# Fitting a nanobody to a DUF2199 protein

How does a binder cover oily side chains when charged ones lie right beside them? That is the problem at this site on a DUF2199 domain-containing protein from Bacteroidota, where leucine, valine and aromatic residues sit among acidic and other polar groups. The structures and binding outcomes described here are all computed, and none is measured.

Target sequence: MIEGFTCSRCGEFHEKIPMCFGAEYPDYYFSVSPEERATRIEYLDDLCVVDEEHFFIRARIKIPVIDSDEVFCWNVWTSLSEKNFVRTNVLWNDPKRVNEPAYFGWLQTVLPGYPSTPNIRTMVHTQSVGTIPRVEVIEEGHPLTLEQENGITWERVIELAEIAMHGE

Starting nanobody: EVQLVESGGGLVQPGGSLRLSCTASGMIYDISLMGWYRQAPGNQRELAATILRRTLALYADSVKGRFTISRDKNTVYLQMNSLKPEDTAVYYCHLQDPQESLPRPDYWGQGTQVTVSS

A model of the two together, with the target as the first chain:
């Protein structure tokens, strides 16, 4: 579908547009000094617990691309309540987990190309076993919410990709 | 390699109490689930109680208020009070080890018979 584009930041032609970008850690992780992380944080690929009281899960925001069947993705972190964190872990291998209601959470990833994204409101939708949750952004009036709801143009995809690759 | 060593169980009259214990050998994460599933003859294995970390417990509705799960590091305990004949089952210690990929491996104990008979 997308063949490539000339990058406005570096001037070079990129043969493929990366359609998914993300963060390795929840934003709250960085509030703990590097020296204290080993004792205060339990971190796994998809899960993070800070101070035995703050619970985070890795998830994905999908944004439709207008006039295309492709999607632009942000790999993000979101918080979960203690109850929902326990529930998620209990159901980790259970194929019936697709029937779970959405869980409220606070976004824990800085997304370039948007105004302040940490701590905006989300709903976390459990996916089939083997797939990380999908995030629905529900922060009223926020550009990310509007873009996820309405989709984005190819021009916007390129803009976001350039910022993510070069501006960070 | 994780191994689960169970103890407890036995025959008890209705209204009685039993305490099960299970110790996991080897390295386990604090996030891991430890708990108990049970299986009565002719039925599917079902969750009785599980605990994430030290304090984050979940109970089946049928045992809530009567069973208490607790955990000290690698050892999980199930205090079973006010036992009923319908609690009769083989109780299996369960450990779900968190992995970097999905799904997570499950580990099971050998099973301990609990019989509640008048």
């Amino acid at each position: 579908m997308i063949e490539g584009f000339t990058c406005s930041r570096c001037g070079e032609f990129h043969e493929k547009i990366p359609m998914c970008f993300g963060a390795e850690y929840p934003d709250y992780y960085f509030s703990v000094s590097p020296e204290e992380r080993a004792t205060r944080i339990e971190y796994l690929d998809d899960l993070c617990v800070v101070d035995e009281e703050h619970f985070f899960i890795r998830a994905r925001i999908k944004i439709p691309v207008i006039d295309s069947d492709e999607v632009f993705c942000w790999n993000v972190w979101t918080s979960l309540s203690e109850k929902n964190f326990v529930r998620t872990n209990v159901l980790w291998n259970d194929p019936k987990r697709v029937n779970e209601p959405a869980y409220f959470g606070w976004l824990q990833t800085v997304l370039p190309g948007y105004p302040s994204t940490p701590n905006i409101r989300t709903m976390v939708h459990t996916q089939s076993v083997g797939t990380i949750p999908r995030v629905e952004v529900i922060e009223e009036g926020h550009p990310l919410t509007l873009e996820q709801e309405n989709g984005i143009t190819w021009e916007r995809v390129i803009e976001l990709a350039e910022i993510a690759m070069h501006g960070e | 390699e994780v191994q689960l060593v169970e103890s407890g169980g036995g025959l008890v009259q209705p209204g009685g109490s039993l305490r099960l214990s299970c110790t996991a050998s080897g390295m386990i994460y604090d996030i891991s689930l430890m708990g108990w599933y049970r299986q009565a003859p002719g039925n599917q294995r079902e969750l009785a109680a599980t605990i994430l970390r030290r304090t984050l417990a979940l109970y089946a509705d049928s045992v809530k208020g009567r069973f208490t799960i607790s955990r000290d590091k690698n050892t999980v305990y199930l205090q079973m009070n006010s036992l009923k004949p319908e609690d009769t089952a083989v109780y299996y210690c369960h450990l779900q080890d968190p992995q970097e990929s999905l799904p997570r491996p499950d580990y099971w104990g050998q099973g301990t018979q609990v019989t509640v008979s008048s």

Numbering runs sequentially along each chain and follows no antibody scheme. The nanobody's CDR1 loop lies mainly on the target strand bearing Glu42 and Leu44, CDR2 on the helical stretch from Glu82 to Val90, and CDR3 on the loops around Asp45, Trp92 and Gly130. Each trial makes substitutions in the baseline, the best design so far.

## Trial 1: D30Q + L33F

Would you expect D30Q + L33F to loosen the binder's hold on the target?

Yes, the predicted hold loosens. In CDR1, Asp30 makes a backbone hydrogen bond to target Glu42 despite their like charges, and Leu33 rests on target Asn89 and Val90. Glutamine removes a charge and phenylalanine adds bulk, but the variant has no reliable pose to show which matters.

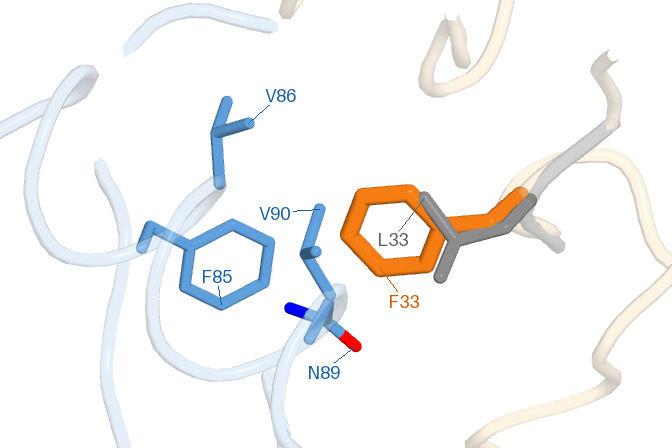
L33F, laid onto the earlier design's pose, near target Asn89 and Val90, with the old side chain gray, the new one orange and target residues blue. These views use one predicted model apiece and draw its polar contacts as dashes; only those that persist from model to model count as bonds in the text.

## Trial 2: L102I + P103I + R104Y

Does L102I + P103I + R104Y push the affinity up or down?

Far down, in the prediction. In CDR3, Leu102 lies against target Trp92 and Gly130, while Pro103 only grazes the target. Arg104 hydrogen-bonds to target Asn89, leans on Trp92 and binds Asn93 through a backbone hydrogen bond. The variant cannot be placed with confidence, and any of these substitutions could be responsible.

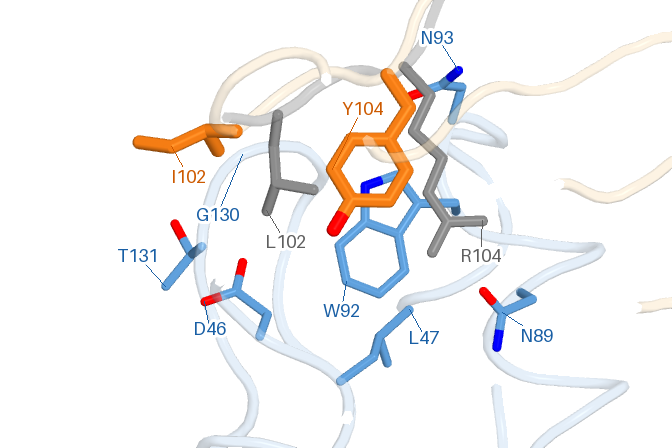
R104Y and L102I near target Asn89, Trp92, Asn93 and Gly130.

## Trial 3: E100D + R104I

Would E100D + R104I be a step backward?

Yes, predicted binding worsens sharply. Aspartate keeps the negative charge that Glu100 holds near target Asp45, and isoleucine lacks arginine's reach and side-chain hydrogen bonds. No dependable pose emerges, though suspicion grows around the binder's position 104.

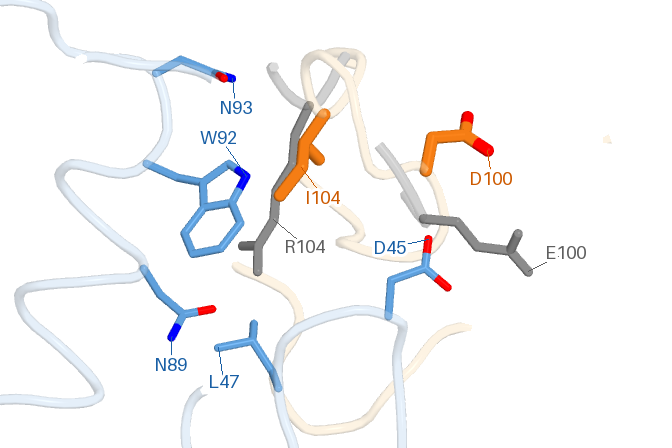
R104I and E100D near target Asp45, Asn89 and Trp92.

## Trial 4: L56A + E100N + S101G

Hypothetically, would L56A + E100N + S101G make the binder worse or better?

Neither, as modelled, so the baseline stays. In CDR2, Ala56 keeps leucine's contacts with target Glu82 and Val86 but loses Phe55. Neutral Asn100 trades repulsion for a hydrogen bond to target Asp45, and Gly101 just brushes Trp92. Gains and losses may cancel.

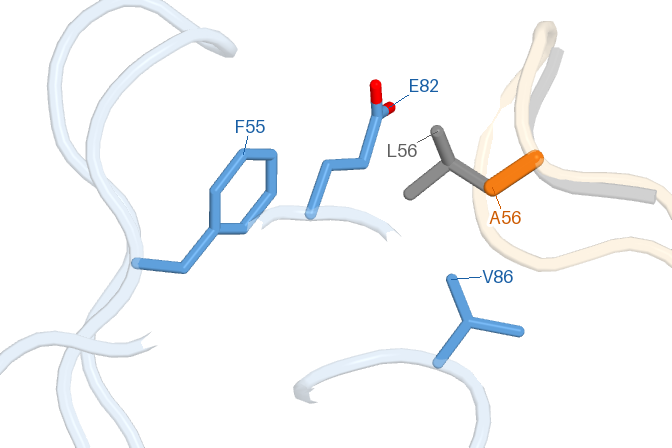
L56A beside target Phe55, Glu82 and Val86.

## Trial 5: I31L + L58E

Does I31L + L58E strengthen or weaken the complex?

It is predicted to strengthen it, and both substitutions enter the baseline. Leu31 stays on target Glu42 and Leu44, exchanging Leu47 and Val49 for Phe85 and losing a backbone hydrogen bond to Glu42. In CDR2, Glu58 keeps leucine's contact with target Val90 and adds a salt bridge to Arg87. That charge pair plausibly helps, though it is not tested alone.

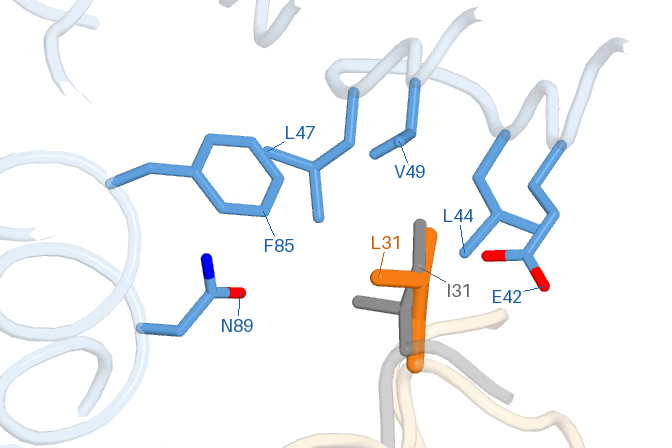
I31L among target Glu42, Leu44, Leu47, Val49 and Phe85.

## Trial 6: P98E

For binding, is the P98E variant an upgrade or a downgrade?

A severe predicted downgrade. Pro98 in CDR3 sits against target Leu44, and with glutamate no convincing pose is found. Proline offers a nonpolar ring and restrains the backbone, so both packing and loop shape may suffer.

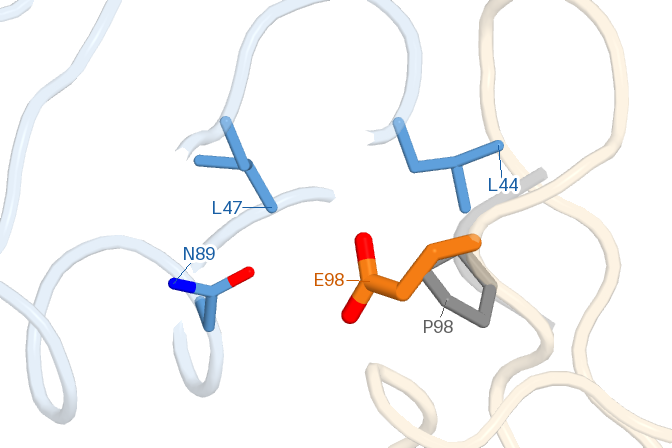
P98E near target Leu44 and Leu47.

## Trial 7: L33V + R104Y

Would you expect L33V + R104Y to loosen the binder's grip?

Yes, the computed grip is far looser. Valine shortens the side chain touching target Val90, and tyrosine replaces the arginine spanning target Asn89, Trp92 and Asn93. The pose is uncertain, but a ring may be a poor stand-in for that long, flexible hydrogen-bond donor.

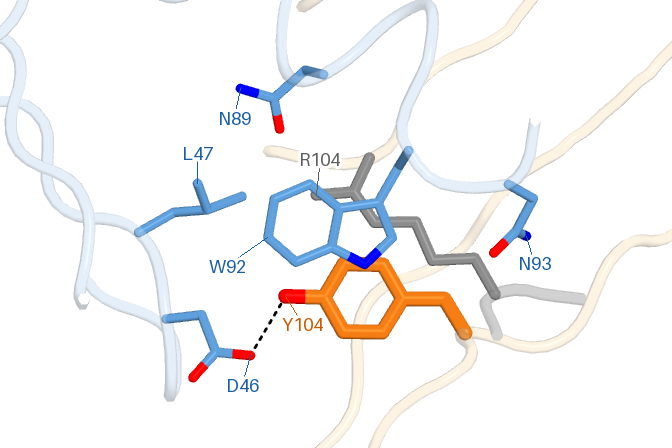
R104Y near target Asn89, Trp92 and Asn93.

## Trial 8: L52I + R53G + E58L

What is your view: does L52I + R53G + E58L raise or lower the affinity?

It raises the predicted affinity, and this CDR2 becomes part of the baseline. Ile52 keeps target Asn89 and trades Phe85 for Val86, while Leu58 covers target Val86 and Val90. Gly53 gives up arginine's salt bridges to target Glu42 and Glu52, and the bridge to Arg87 goes too. Better nonpolar packing may compensate, since exposed salt bridges often contribute little.

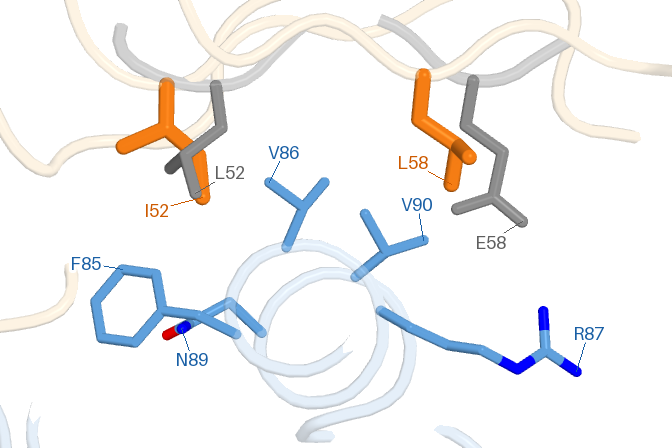
L52I and E58L along target Phe85, Val86, Arg87, Asn89 and Val90.

## Trial 9: L58Y + D106Y

Would L58Y + D106Y set the binder back?

Yes, and the predicted setback is large. Tyr58 retains target Val86 but loses Val90. In CDR3, Tyr106 merely rests against target Asn93, where aspartate accepts a hydrogen bond. Either loss could contribute.

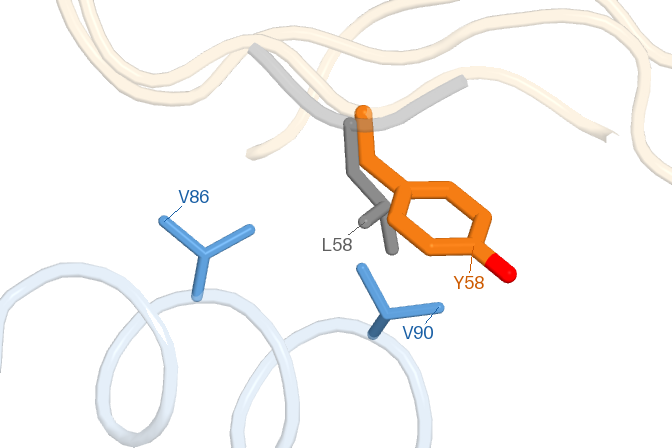
L58Y beside target Val86 and Val90.

## Trial 10: D30Q + L31G + L56F

Would D30Q + L31G + L56F make for a worse binder or a better one?

Much worse, by prediction. Gln30 removes the charge near target Glu42. Gly31 deletes a side chain that touches target Glu42, Leu44, Leu47 and Val49, and Phe56 adds bulk where leucine meets target Phe55 and the helix. Lost packing and crowding are both possible, but there is no trustworthy pose to check.

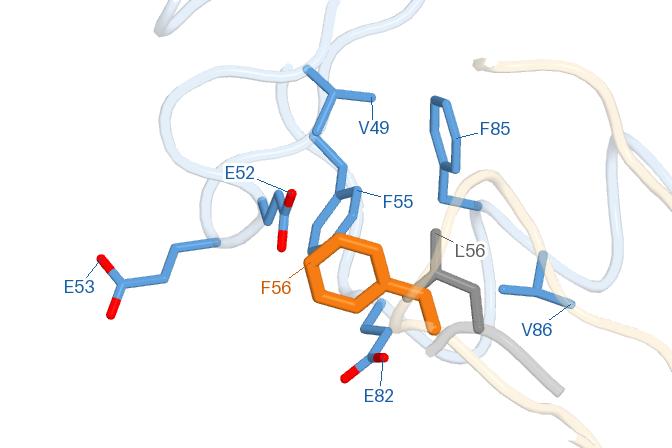
L56F near target Phe55, Glu82, Phe85 and Val86.

## Trial 11: T50H + L58Y

Does T50H + L58Y leave the complex stronger or weaker?

Weaker, as computed. In CDR2, His50 only skims target Val90, as threonine does. Tyr58 keeps both target valines and adds a hydrogen bond to Arg87, while the binder's Ile52 loses Val86. The larger rings may disturb neighboring packing, although the contacts do not settle this.

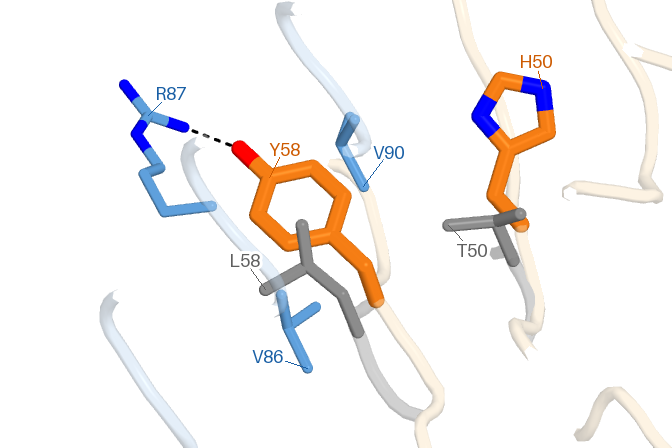
L58Y and T50H near target Val86, Arg87 and Val90.

## Trial 12: L56A

Is the L56A variant an upgrade or a downgrade?

A predicted upgrade, and it joins the baseline. Ala56 still touches target Phe55 and Glu82 but releases Phe85 and Val86. Elsewhere, the binder's Ile52 gains target Phe85, Leu31 gains Tyr43 and Arg54 settles against Glu52, though Leu58 loses Val90. A smaller side chain may let the loops seat better. The neutral result in trial 4 suggests that the benefit depends on the surrounding residues.

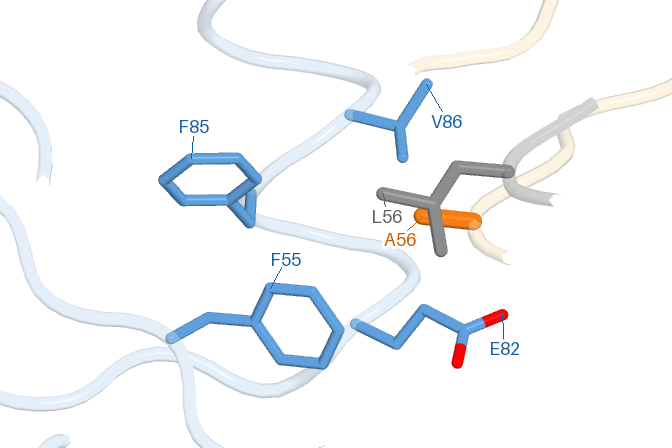
L56A beside target Phe55, Glu82, Phe85 and Val86.

## Trial 13: R54H + Q99L + R104V

Would you expect R54H + Q99L + R104V to slacken the hold?

Yes, the modelled hold slackens greatly, and no pose is reliable. His54 replaces an arginine salt-bridged to target Glu52, and Leu99 replaces a glutamine at the fringe of target Leu44 and Asp45. Valine cannot supply Arg104's side-chain hydrogen bond to target Asn89. Every replacement of Arg104 so far accompanies a large drop, though always alongside other substitutions.

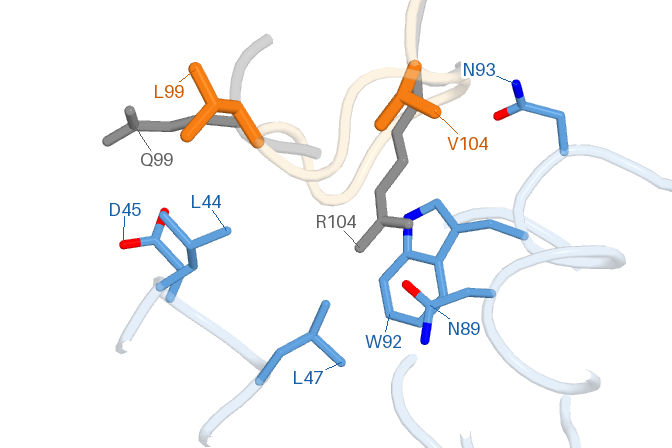
R104V and Q99L near target Leu44, Asp45, Asn89 and Trp92.

## Trial 14: Y29S + T55R + P98E

Which way does Y29S + T55R + P98E move the affinity?

The predicted affinity goes down. Ser29 in CDR1 still touches target Leu44, and Arg55 in CDR2 turns threonine's hydrogen bond to the backbone of target Glu52 into a salt bridge with that residue. Glu98 stays on target Leu44 but brings negative charge close to Asp45, which may outweigh any gain.

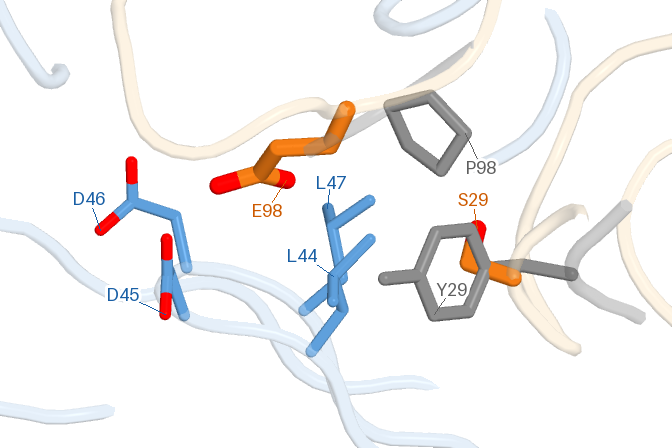
P98E and Y29S near target Leu44 and Asp45.

## Trial 15: A57T + L58E + S101G

Would A57T + L58E + S101G be a backward step?

Yes, binding is predicted to worsen. Thr57 gains a backbone hydrogen bond to target Glu82, and Glu58 adds a salt bridge to Arg87 while keeping leucine's contacts. Position 101 makes no lasting contact before or after. In CDR1, Leu31 trades target Val49 for Leu47, and Leu33 loses Asn89. The contacts give no clear reason for the decline.

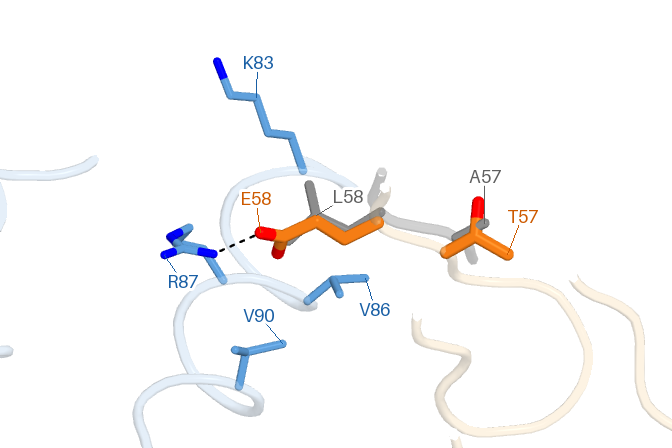
L58E and A57T near target Val86 and Arg87.

## Trial 16: P98E

On this baseline, would P98E make binding worse or better?

Far worse, in the prediction. Glu98 keeps proline's contact with target Leu44 but sits near acidic Asp45, and the binder's Leu33 loses target Asn89. With no other substitution present, the cost belongs to this one, probably through repulsion, lost rigidity or both.

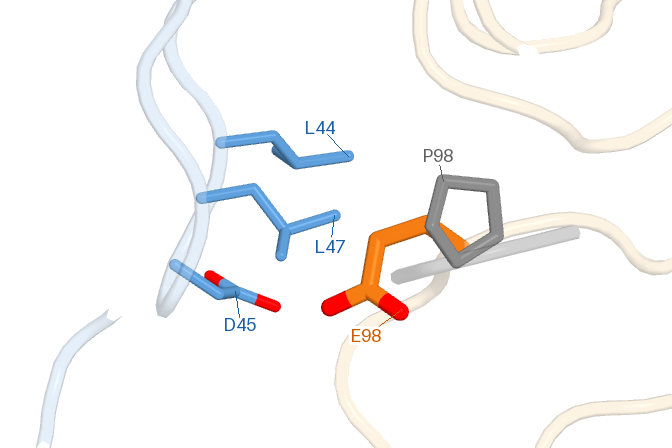
P98E beside target Leu44 and Asp45.

## Trial 17: P98E + S101G

Does P98E + S101G strengthen the complex or weaken it?

It greatly weakens the modelled complex. Glu98 again lies near target Asp45, and Gly101, like serine, finds no stable partner. The binder's Leu33 and Pro103 lose target Asn89 and Asn93, respectively. Extra loop flexibility apparently offers no rescue.

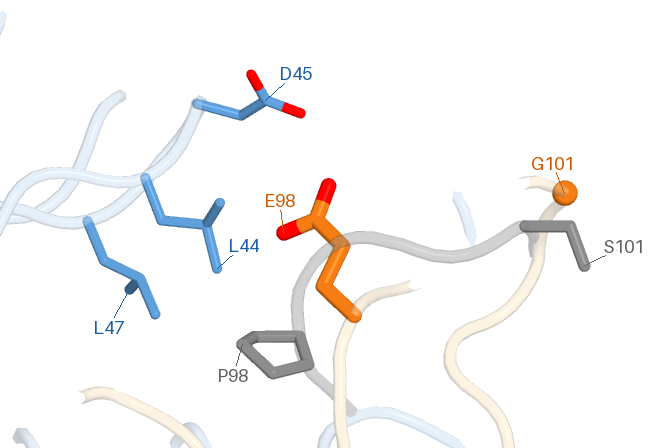
P98E + S101G near target Leu44, Asp45 and Leu47.

## Trial 18: L58E + E100N + D106E

Does L58E + E100N + D106E count as an upgrade or a downgrade?

An upgrade in predicted binding, and all three are kept. Glu58 exchanges packing on target Val86 and Arg87 for a salt bridge to Arg87. Where Glu100 has no steady contact, Asn100 rests on target Asp45 and makes a backbone hydrogen bond to it. Glu106 preserves aspartate's hydrogen bond to target Asn93. Better charge matching is a plausible cause, but no substitution is isolated.

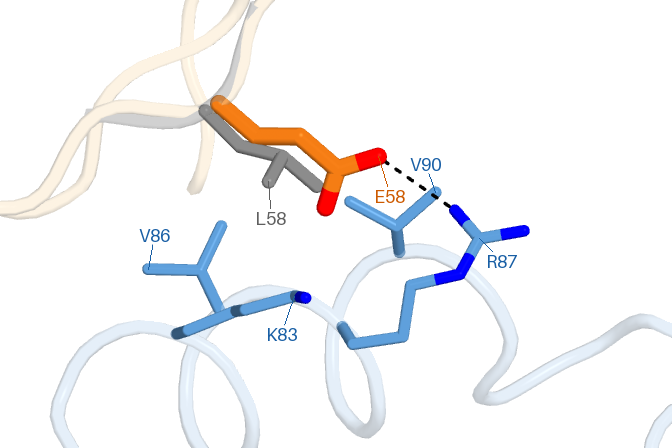
L58E near target Val86, Arg87 and Val90.

## What does this target want from a binder?

The best design comes from trial 18 and carries I31L + L52I + R53G + L56A + L58E + E100N + D106E. Its interface is modelled with confidence, and its predicted binding is far better than the starting nanobody's.

Final nanobody: EVQLVESGGGLVQPGGSLRLSCTASGMIYDLSLMGWYRQAPGNQRELAATIIGRTAAEYADSVKGRFTISRDKNTVYLQMNSLKPEDTAVYYCHLQDPQNSLPRPEYWGQGTQVTVSS

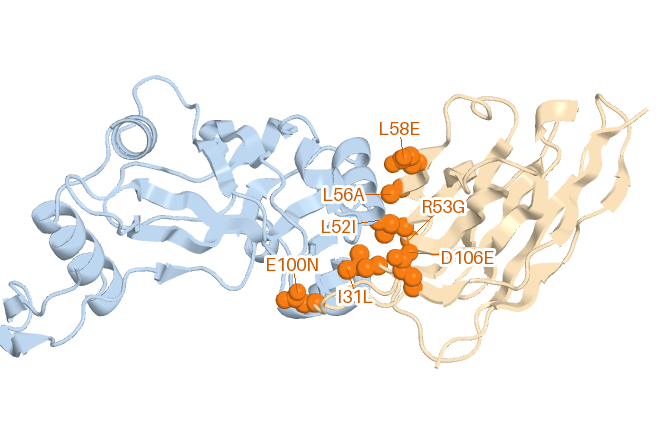
The final complex, with the target pale blue, the binder pale orange and side chains that differ from the start as orange spheres.

The predictions favor a nonpolar center made of moderately sized side chains. The binder's Leu31 meets the target's strands, Leu33 and Ile52 cover the helix from Phe85 to Val90, and Pro98 rests on Leu44. Small Ala56 suits the space by target Phe55 and Glu82. Pro98 and Ala56 have the firmest support, since single substitutions test both positions.

Around that center, the predictions favor keeping Arg104 against target Asn89, Trp92 and Asn93. They also favor an acidic hydrogen-bond acceptor at 106 for target Asn93, neutral Asn100 beside Asp45, and Arg54 opposite Glu52. Position 58 can carry glutamate for target Arg87 or leucine for the nearby valines, depending on its neighbors.

The clearest thing to avoid is glutamate at 98, next to the target's acidic loop. Replacing Arg104, removing the side chain at 31, or putting aromatic rings at 33, 56, 58 or 106 also accompanies poorer predicted binding, though only in combined substitutions.